The target is a PadR family transcriptional regulator from Candidatus Aenigmatarchaeota archaeon.

Target sequence: MQRPHERLKRKIEKENLWLFILSVLERNNNLTGAEIKQRLLEDFSLRIGTVTSYKVLYLLERGGYVKKERNKKTYSITIEGKKELKRGTSLLGEYNRILKHRIKVKRT

Starting nanobody, numbered sequentially along the chain: QVQLVESGGGLVQAGGSLRLSCAASGSDFSNLNVGWYRQAPGKQRDFLAVITIVGSTTYADSVKGRFTISRDNAKNTAYLQMNSLKVEDTAVYYCAARDLFRDDELYWGQGTQVTVSS

Co-folded model of the target and the binder:
Amino acid sequence: MQRPHERLKRKIEKENLWLFILSVLERNNNLTGAEIKQRLLEDFSLRIGTVTSYKVLYLLERGGYVKKERNKKTYSITIEGKKELKRGTSLLGEYNRILKHRIKVKRT
Amino acid sequence: QVQLVESGGGLVQAGGSLRLSCAASGSDFSNLNVGWYRQAPGKQRDFLAVITIVGSTTYADSVKGRFTISRDNAKNTAYLQMNSLKVEDTAVYYCAARDLFRDDELYWGQGTQVTVSS
């Protein structure tokens, strides 16, 4: 039915939406929830529901990874959010390196 | 600087088909996410479809099943195949592209008119 790599893509996206949201905000800060959804669509071909996106934004805010400006209802990435994004992308890079290894290959 | 040129618009009868092309230059096309949008007179520009550098696609609900986005990196071109056209599809159609590895700008073509007559 679904090929294994298609399942991998779905799982990364659906269970790690925080990664994509932080990536969007690092590139273009001070976005509304609607603008974040539009960028997820444009940048990653991710169409997500409004309820789901705000749940993740709430958790990110609670964790200190994004900051919400109440007056304009915009979100920005925090210093801790940038660190967490880098930590997540570094983890993906390390698994890519390990999983591709069948003979010696160049790093980076 | 990415430059985009749309082509393939025109007049078509309802129920008919058109294929739009978006030729890109000024950047490595394989690094561009490409989207299609449209704007009818007096309305806001609406998203239609996007294709990413890895070939993932997403469509607006209004065109899903009728429109297909594709890309040919060897020709530096993205396409929008439009089937089962309706009068409501009449608009100026724009392609847009973004290179996430360079700048964060969304570049737009000049647009191509599609007119669907009943």
């Amino acid at each position: 039915m679904q090929r294994p790599h298609e399942r991998l893509k779905r799982k990364i996206e659906k269970e790690n939406l925080w990664l994509f949201i932080l990536s969007v905000l690092e590139r273009n800060n001070n976005l509304t929830g609607a603008e974040i959804k539009q960028r997820l669509l444009e940048d990653f071909s991710l169409r997500i529901g409004t309820v789901t996106s705000y749940k993740v934004l709430y958790l990110l805010e609670r964790g200190g990874y994004v900051k919400k400006e109440r007056n304009k209802k915009t979100y920005s990435i925090t210093i801790e959010g940038k660190k967490e994004l880098k930590r997540g992308t570094s983890l993906l890079g390390e698994y890519n390196r390990i999983l591709k290894h069948r003979i010696k290959v160049k790093r980076t | 600087q990415v430059q985009l040129v749309e082509s393939g618009g025109g007049l078509v009868q309802a129920g008919g088909s058109l294929r739009l092309s978006c030729a890109a230059s000024g950047s490595d096309f394989s690094n561009l996410n490409v989207g299609w949008y449209r704007q009818a007179p007096g309305k806001q520009r609406d998203f239609l479809a996007v294709i990413t550098i890895v070939g993932s696609t997403t469509y607006a609900d209004s065109v899903k099943g009728r429109f297909t986005i594709s890309r040919d990196n060897a020709k530096n071109t993205a396409y929008l195949q439009m089937n089962s056209l309706k009068v409501e599809d009449t608009a100026v159609y724009y392609c847009a592209a973004r290179d996430l590895f360079r700048d964060d700008e969304l570049y737009w073509g000049q647009g191509t008119q599609v007119t669907v007559s009943s």

All structures and changes in binding described here are computational predictions, and none has been checked by experiment.

The first variant, V50P+T52D, is a poorer predicted binder than the starting nanobody. In CDR2, V50 originally rests against the target's E42 and S45, and T52 against its F44 and S45. After the mutations, the nanobody cannot be placed reliably. Proline may distort the backbone, and aspartate brings charge close to an aromatic ring, but either could be responsible. The starting design remains the parent sequence.

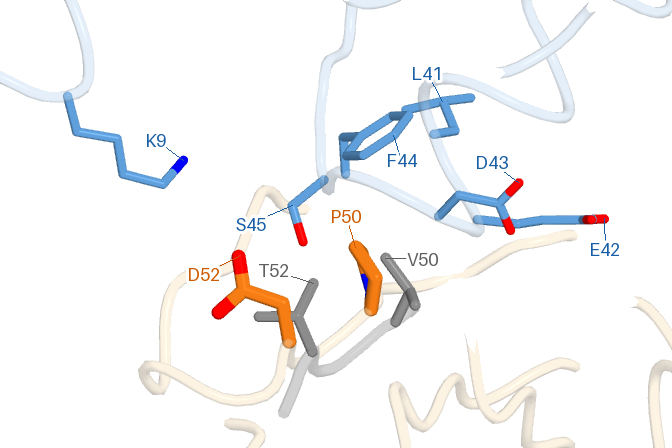
V50P+T52D near target residues K9 and L41 to S45, with old side chains gray, new ones orange and the target's residues blue. Throughout, dashed lines are the polar contacts of just the one model drawn; the discussion ignores those that don't recur across predictions.

R98V+L106G is computed to be strongly unfavorable, with no dependable binding geometry. In CDR3, R98 forms salt bridges with the target's E42 and D43, despite lying against its positively charged R39, while L106 only grazes E42. Valine cannot supply those charge pairs, a plausible cause, although glycine may also loosen the loop.

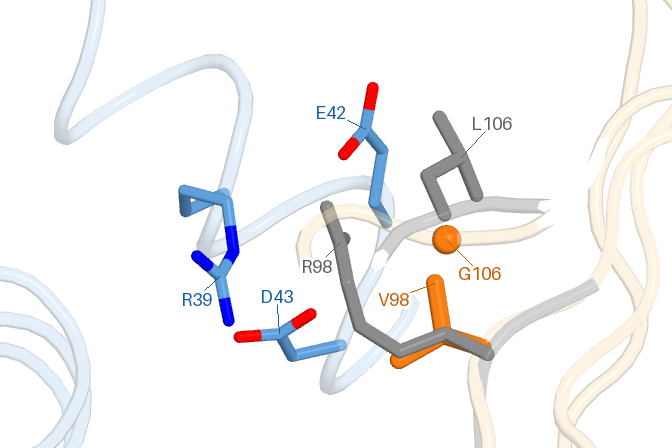
R98V+L106G overlaid on the parent's pose, with target residues R39, E42 and D43.

V50R+R98Y is expected to be a weaker binder. It removes the same R98 salt bridges and replaces compact V50 with a long, charged side chain. An arginine near the target's E42 might seem a fair substitute, but the complex is too uncertain to show any such pairing.

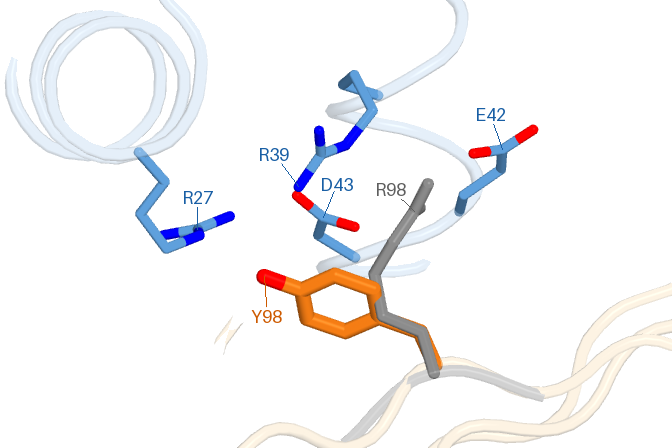
R98Y overlaid on the parent's pose, with target residues R27, R39, E42 and D43.

T58D+L100D is predicted to be very damaging, leaving the binding mode unresolved. The parent's T58, in CDR2, touches the target's L41 and hydrogen bonds with S45, while L100, in CDR3, leans on the target's D43. An aspartate at 100 could repel D43, and one at 58 would offer L41 little nonpolar surface.

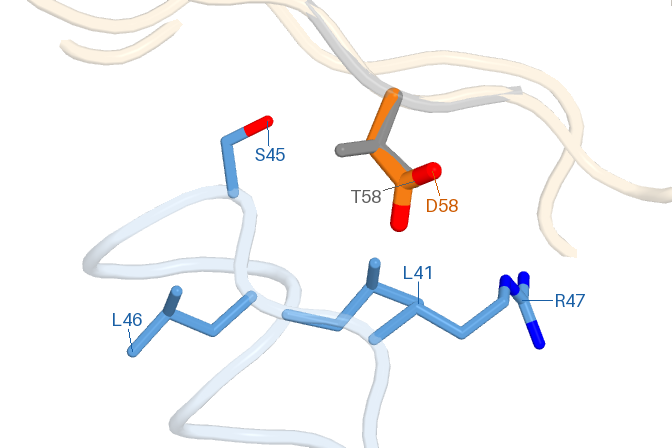
T58D overlaid on the parent's pose, with target residues L41, S45, L46 and R47.

Y59L+D104N is a better predicted binder and becomes the parent sequence. In CDR2, Y59 only brushes the target's R47, whereas L59 hydrogen bonds to it through the nanobody backbone. In CDR3, D104 gives up salt bridges with the target's R27 and R39; N104 still lies against R27 and now hydrogen bonds to its backbone. V50 also picks up contact with the target's L41. An amide can donate hydrogen bonds as a carboxylate cannot, which may help, but the two mutations are not separated here.

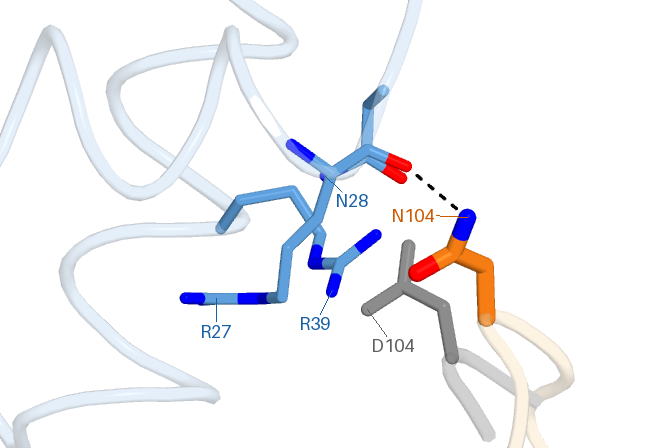
D104N with target residues R27, N28 and R39.

On its own, N104T is computed to be unfavorable, so asparagine stays. Threonine loses both the packing and the hydrogen bond with the target's R27. Instead it touches the target's N28 and bonds to R39 through its own backbone, while nanobody T58 gains contact with the target's R47. The shorter, branched side chain seems less able to engage R27.

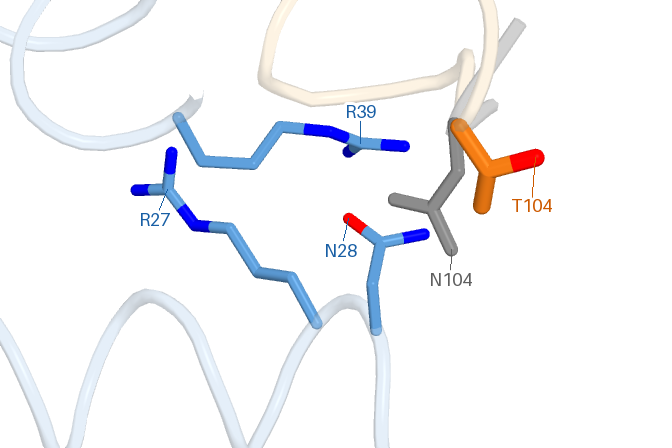
N104T with target residues R27, N28 and R39.

V54I+E105L is predicted to be advantageous, and both mutations join the parent sequence. In CDR2, V54 has no consistent partner, and the longer isoleucine just reaches the target's K9. Position 105, in CDR3, makes no lasting contact as either glutamate or leucine, and V50 loses its contact with the target's L41. These small changes do not explain the gain.

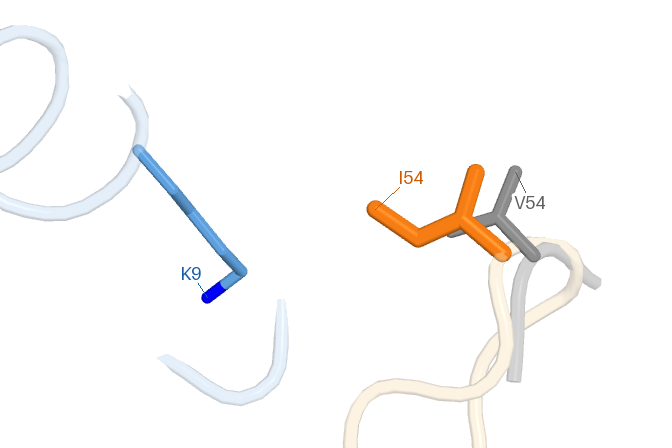
V54I with target residue K9.

T52H+L105P is expected to be a much weaker binder, and no clear arrangement of the complex emerges. A histidine ring may crowd the space that T52 occupies against the target's F44 and S45. L105 has no stable partner to lose, but proline there could reshape CDR3 right beside N104.

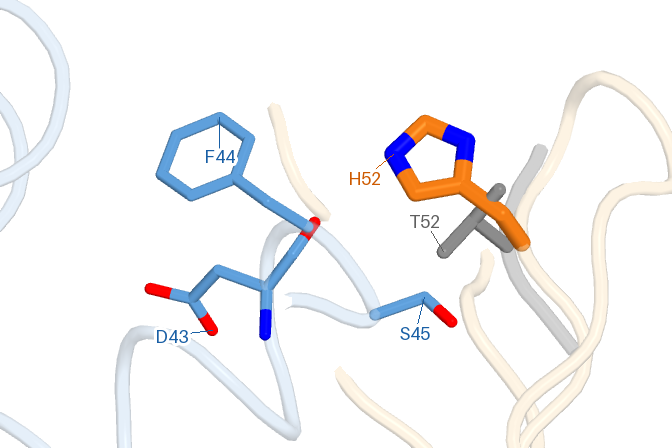
T52H overlaid on the parent's pose, with target residues D43, F44 and S45.

T52L+N104E is a far poorer predicted binder, with no trustworthy placement on the target. Leucine adds bulk and removes a hydroxyl where T52 meets the target's F44 and S45. Glutamate replaces an asparagine that, in the current parent, hydrogen bonds with the target's N28 and R39 as well as the R27 backbone. Both halves of the interface are altered at once, so the cause is unclear.

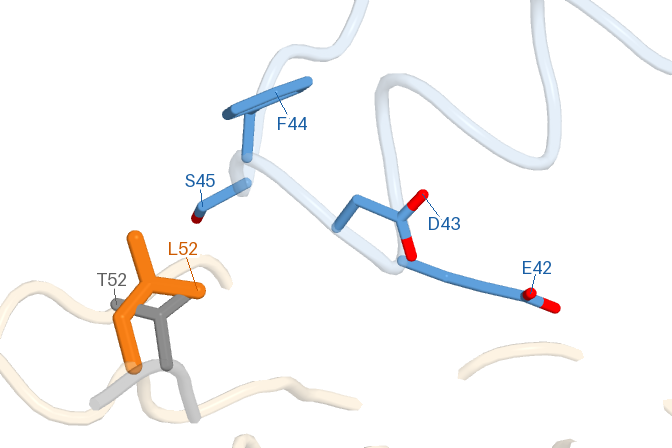
T52L with target residues E42, D43, F44 and S45.

L59F+R98L is computed to be unfavorable. F59 lacks the backbone hydrogen bond of L59 to the target's R47, and L98 trades the salt bridges with the target's E42 and D43 for packing against R27 and F44. The nanobody shifts: its framework residue F47 moves from the target's L41 to E42, and I54 and T58 gain packing on the target's K9 and S45, respectively. Meanwhile, nanobody N33 loses its hydrogen bond to the E42 backbone, and T52 leaves S45. The new packing apparently fails to repay these losses.

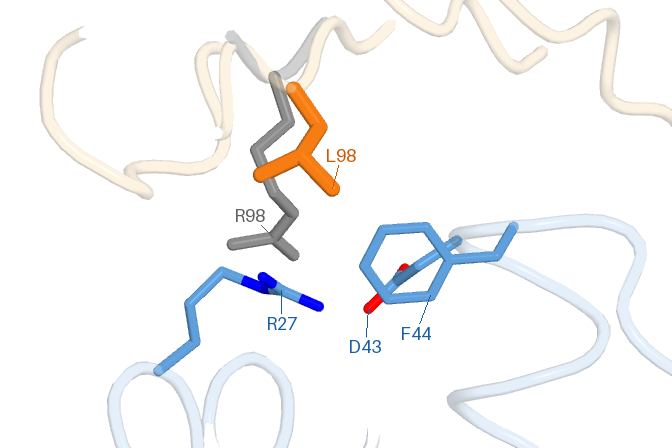
R98L with target residues R27, D43 and F44, the old binder overlaid on the new pose.

The prediction for T52L+L100E is strongly unfavorable, and the docking is again uncertain. Leucine may be too large for the T52 site beside the target's F44 and S45. The parent's L100 lies against the target's R27 and D43, so a glutamate there might attract the first but repel the second.

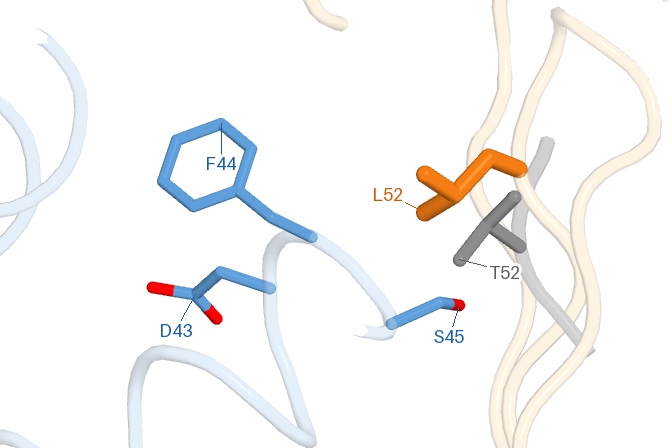
T52L with target residues D43, F44 and S45.

T52Y+T58D is predicted to be highly damaging, with no convincing model of the complex. Both CDR2 threonines contact the target's S45, with T52 also meeting F44 and T58 meeting L41. Adding a large ring and a negative charge together may disrupt the fit along this stretch.

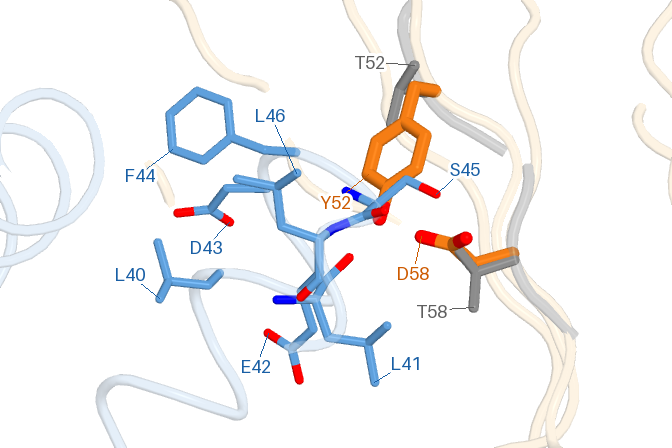
T52Y+T58D overlaid on the parent's pose, with target residues L40 to L46.

N104E alone is a much poorer predicted binder. Glutamate still rests against the target's R27 and forms salt bridges with R27 and R39, much as the original aspartate does. Yet asparagine's hydrogen bonds to the target's N28 and the R27 backbone disappear. Exposed salt bridges often gain little over contact with water, and this site seems to prefer a well-placed neutral amide. This mutation could by itself account for the T52L+N104E result.

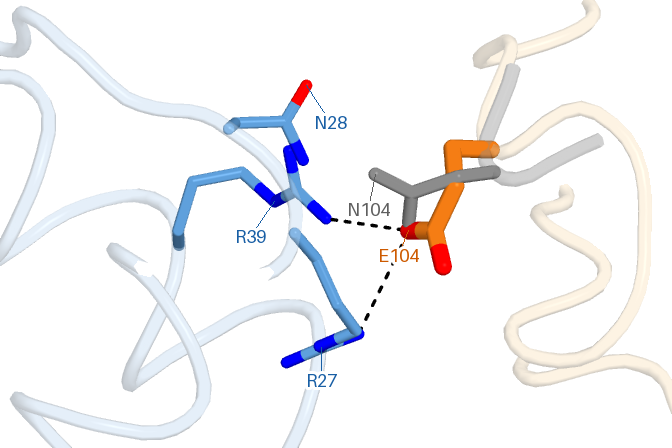
N104E with target residues R27, N28 and R39.

I54R+L100R is expected to bind much more weakly, and its position on the target is ill defined. The parent's I54 skims the target's K9, and L100 contacts R27 and D43. Each new arginine could therefore face a positive charge, even if the one at 100 might also pair with D43.

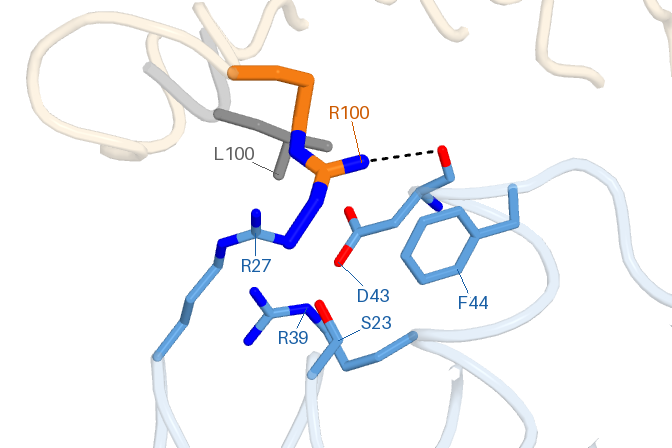
L100R with target residues S23, R27, R39, D43 and F44.

S56R+L59Y is computed to be markedly unfavorable. In CDR2, S56 lightly touches the target's K9 and S45, whereas R56 presses against K9. The restored Y59 keeps the backbone hydrogen bond to the target's R47, so that bond does not require leucine, and T58 gains packing on the target's S45 and R47. Repulsion between R56 and K9 is a reasonable suspect, though the reversion at 59 may contribute.

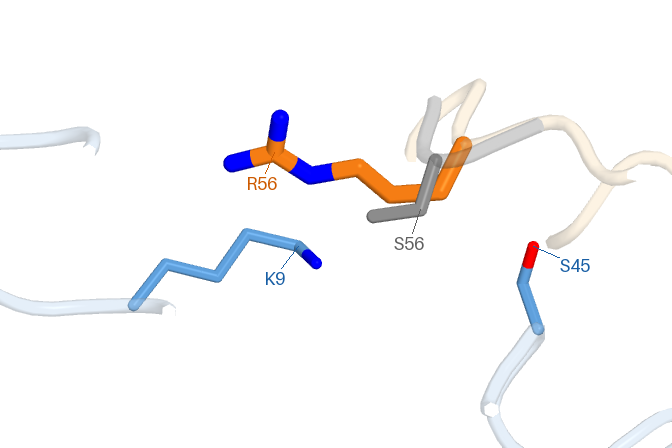
S56R with target residues K9 and S45.

V50K+L100K is a far weaker predicted binder and settles into no reliable orientation. V50 sits against the target's E42 and S45, and L100 against its R27 and D43. Each lysine thus has an acidic partner nearby, but the cost of partly burying charge may outweigh any attraction.

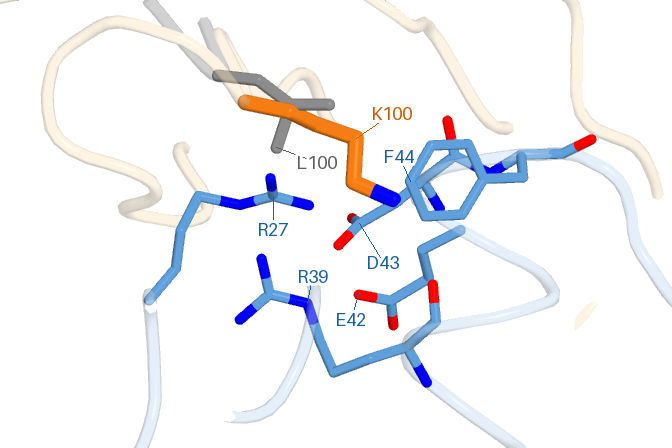
L100K overlaid on the parent's pose, with target residues R27, R39, E42, D43 and F44.

T58Y is expected to be a stronger binder and becomes the parent sequence. Threonine contacts the target's L41 and hydrogen bonds with S45, whereas tyrosine spreads across L41, S45 and R47. The hydrogen bonds at 58 are lost, as are the backbone bonds from nanobody T57 to the target's S45 and from L59 to its R47. Since this is the only mutation, the broad aromatic contact appears to be worth more than those bonds.

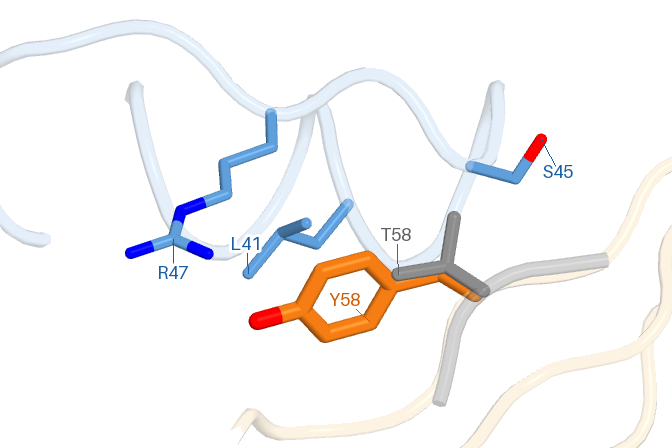
T58Y with target residues L41, S45 and R47.

The best design overall carries V54I+T58Y+Y59L+D104N+E105L. It is a far better predicted binder than the starting nanobody, and its modelled interface is moderately confident.

Final sequence: QVQLVESGGGLVQAGGSLRLSCAASGSDFSNLNVGWYRQAPGKQRDFLAVITIIGSTYLADSVKGRFTISRDNAKNTAYLQMNSLKVEDTAVYYCAARDLFRDNLLYWGQGTQVTVSS

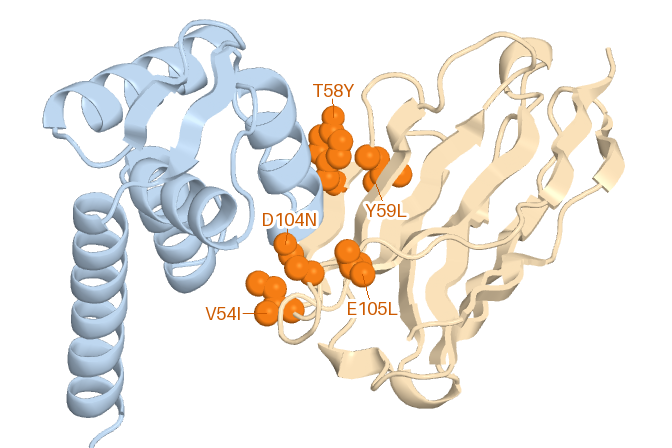
The final complex, with the target pale blue, the nanobody pale orange and side chains that differ from the start as orange spheres.

The predictions favor a binder centered on the target's helical residues L41 to F44 and the following loop. Nanobody R98 pairs with the target's E42 and D43, N33 in CDR1 hydrogen bonds to their backbone, and framework Y37 bonds to E42. Two more framework residues contribute: F47 lies against the target's Q38 and L41, and D61 forms a salt bridge with its R47.

The clearest preferences come from single mutations. Nanobody position 58 favors a broad aromatic side chain over the target's L41, S45 and R47. Position 104 favors asparagine, whose neutral amide sits among the target's R27, N28 and R39, over threonine or glutamate.

Paired mutations suggest, less directly, keeping a compact, uncharged V50 and T52 against the target's E42, F44 and S45, arginine at 98, and nonpolar leucine at 100 beside the target's D43. The models discourage bulk at 52, charge at 50 or 100, aspartate at 58, and arginine facing the target's K9. Opposite charges nearby are not enough to justify a mutation here, since the predictions can favor close packing and well-placed neutral groups instead.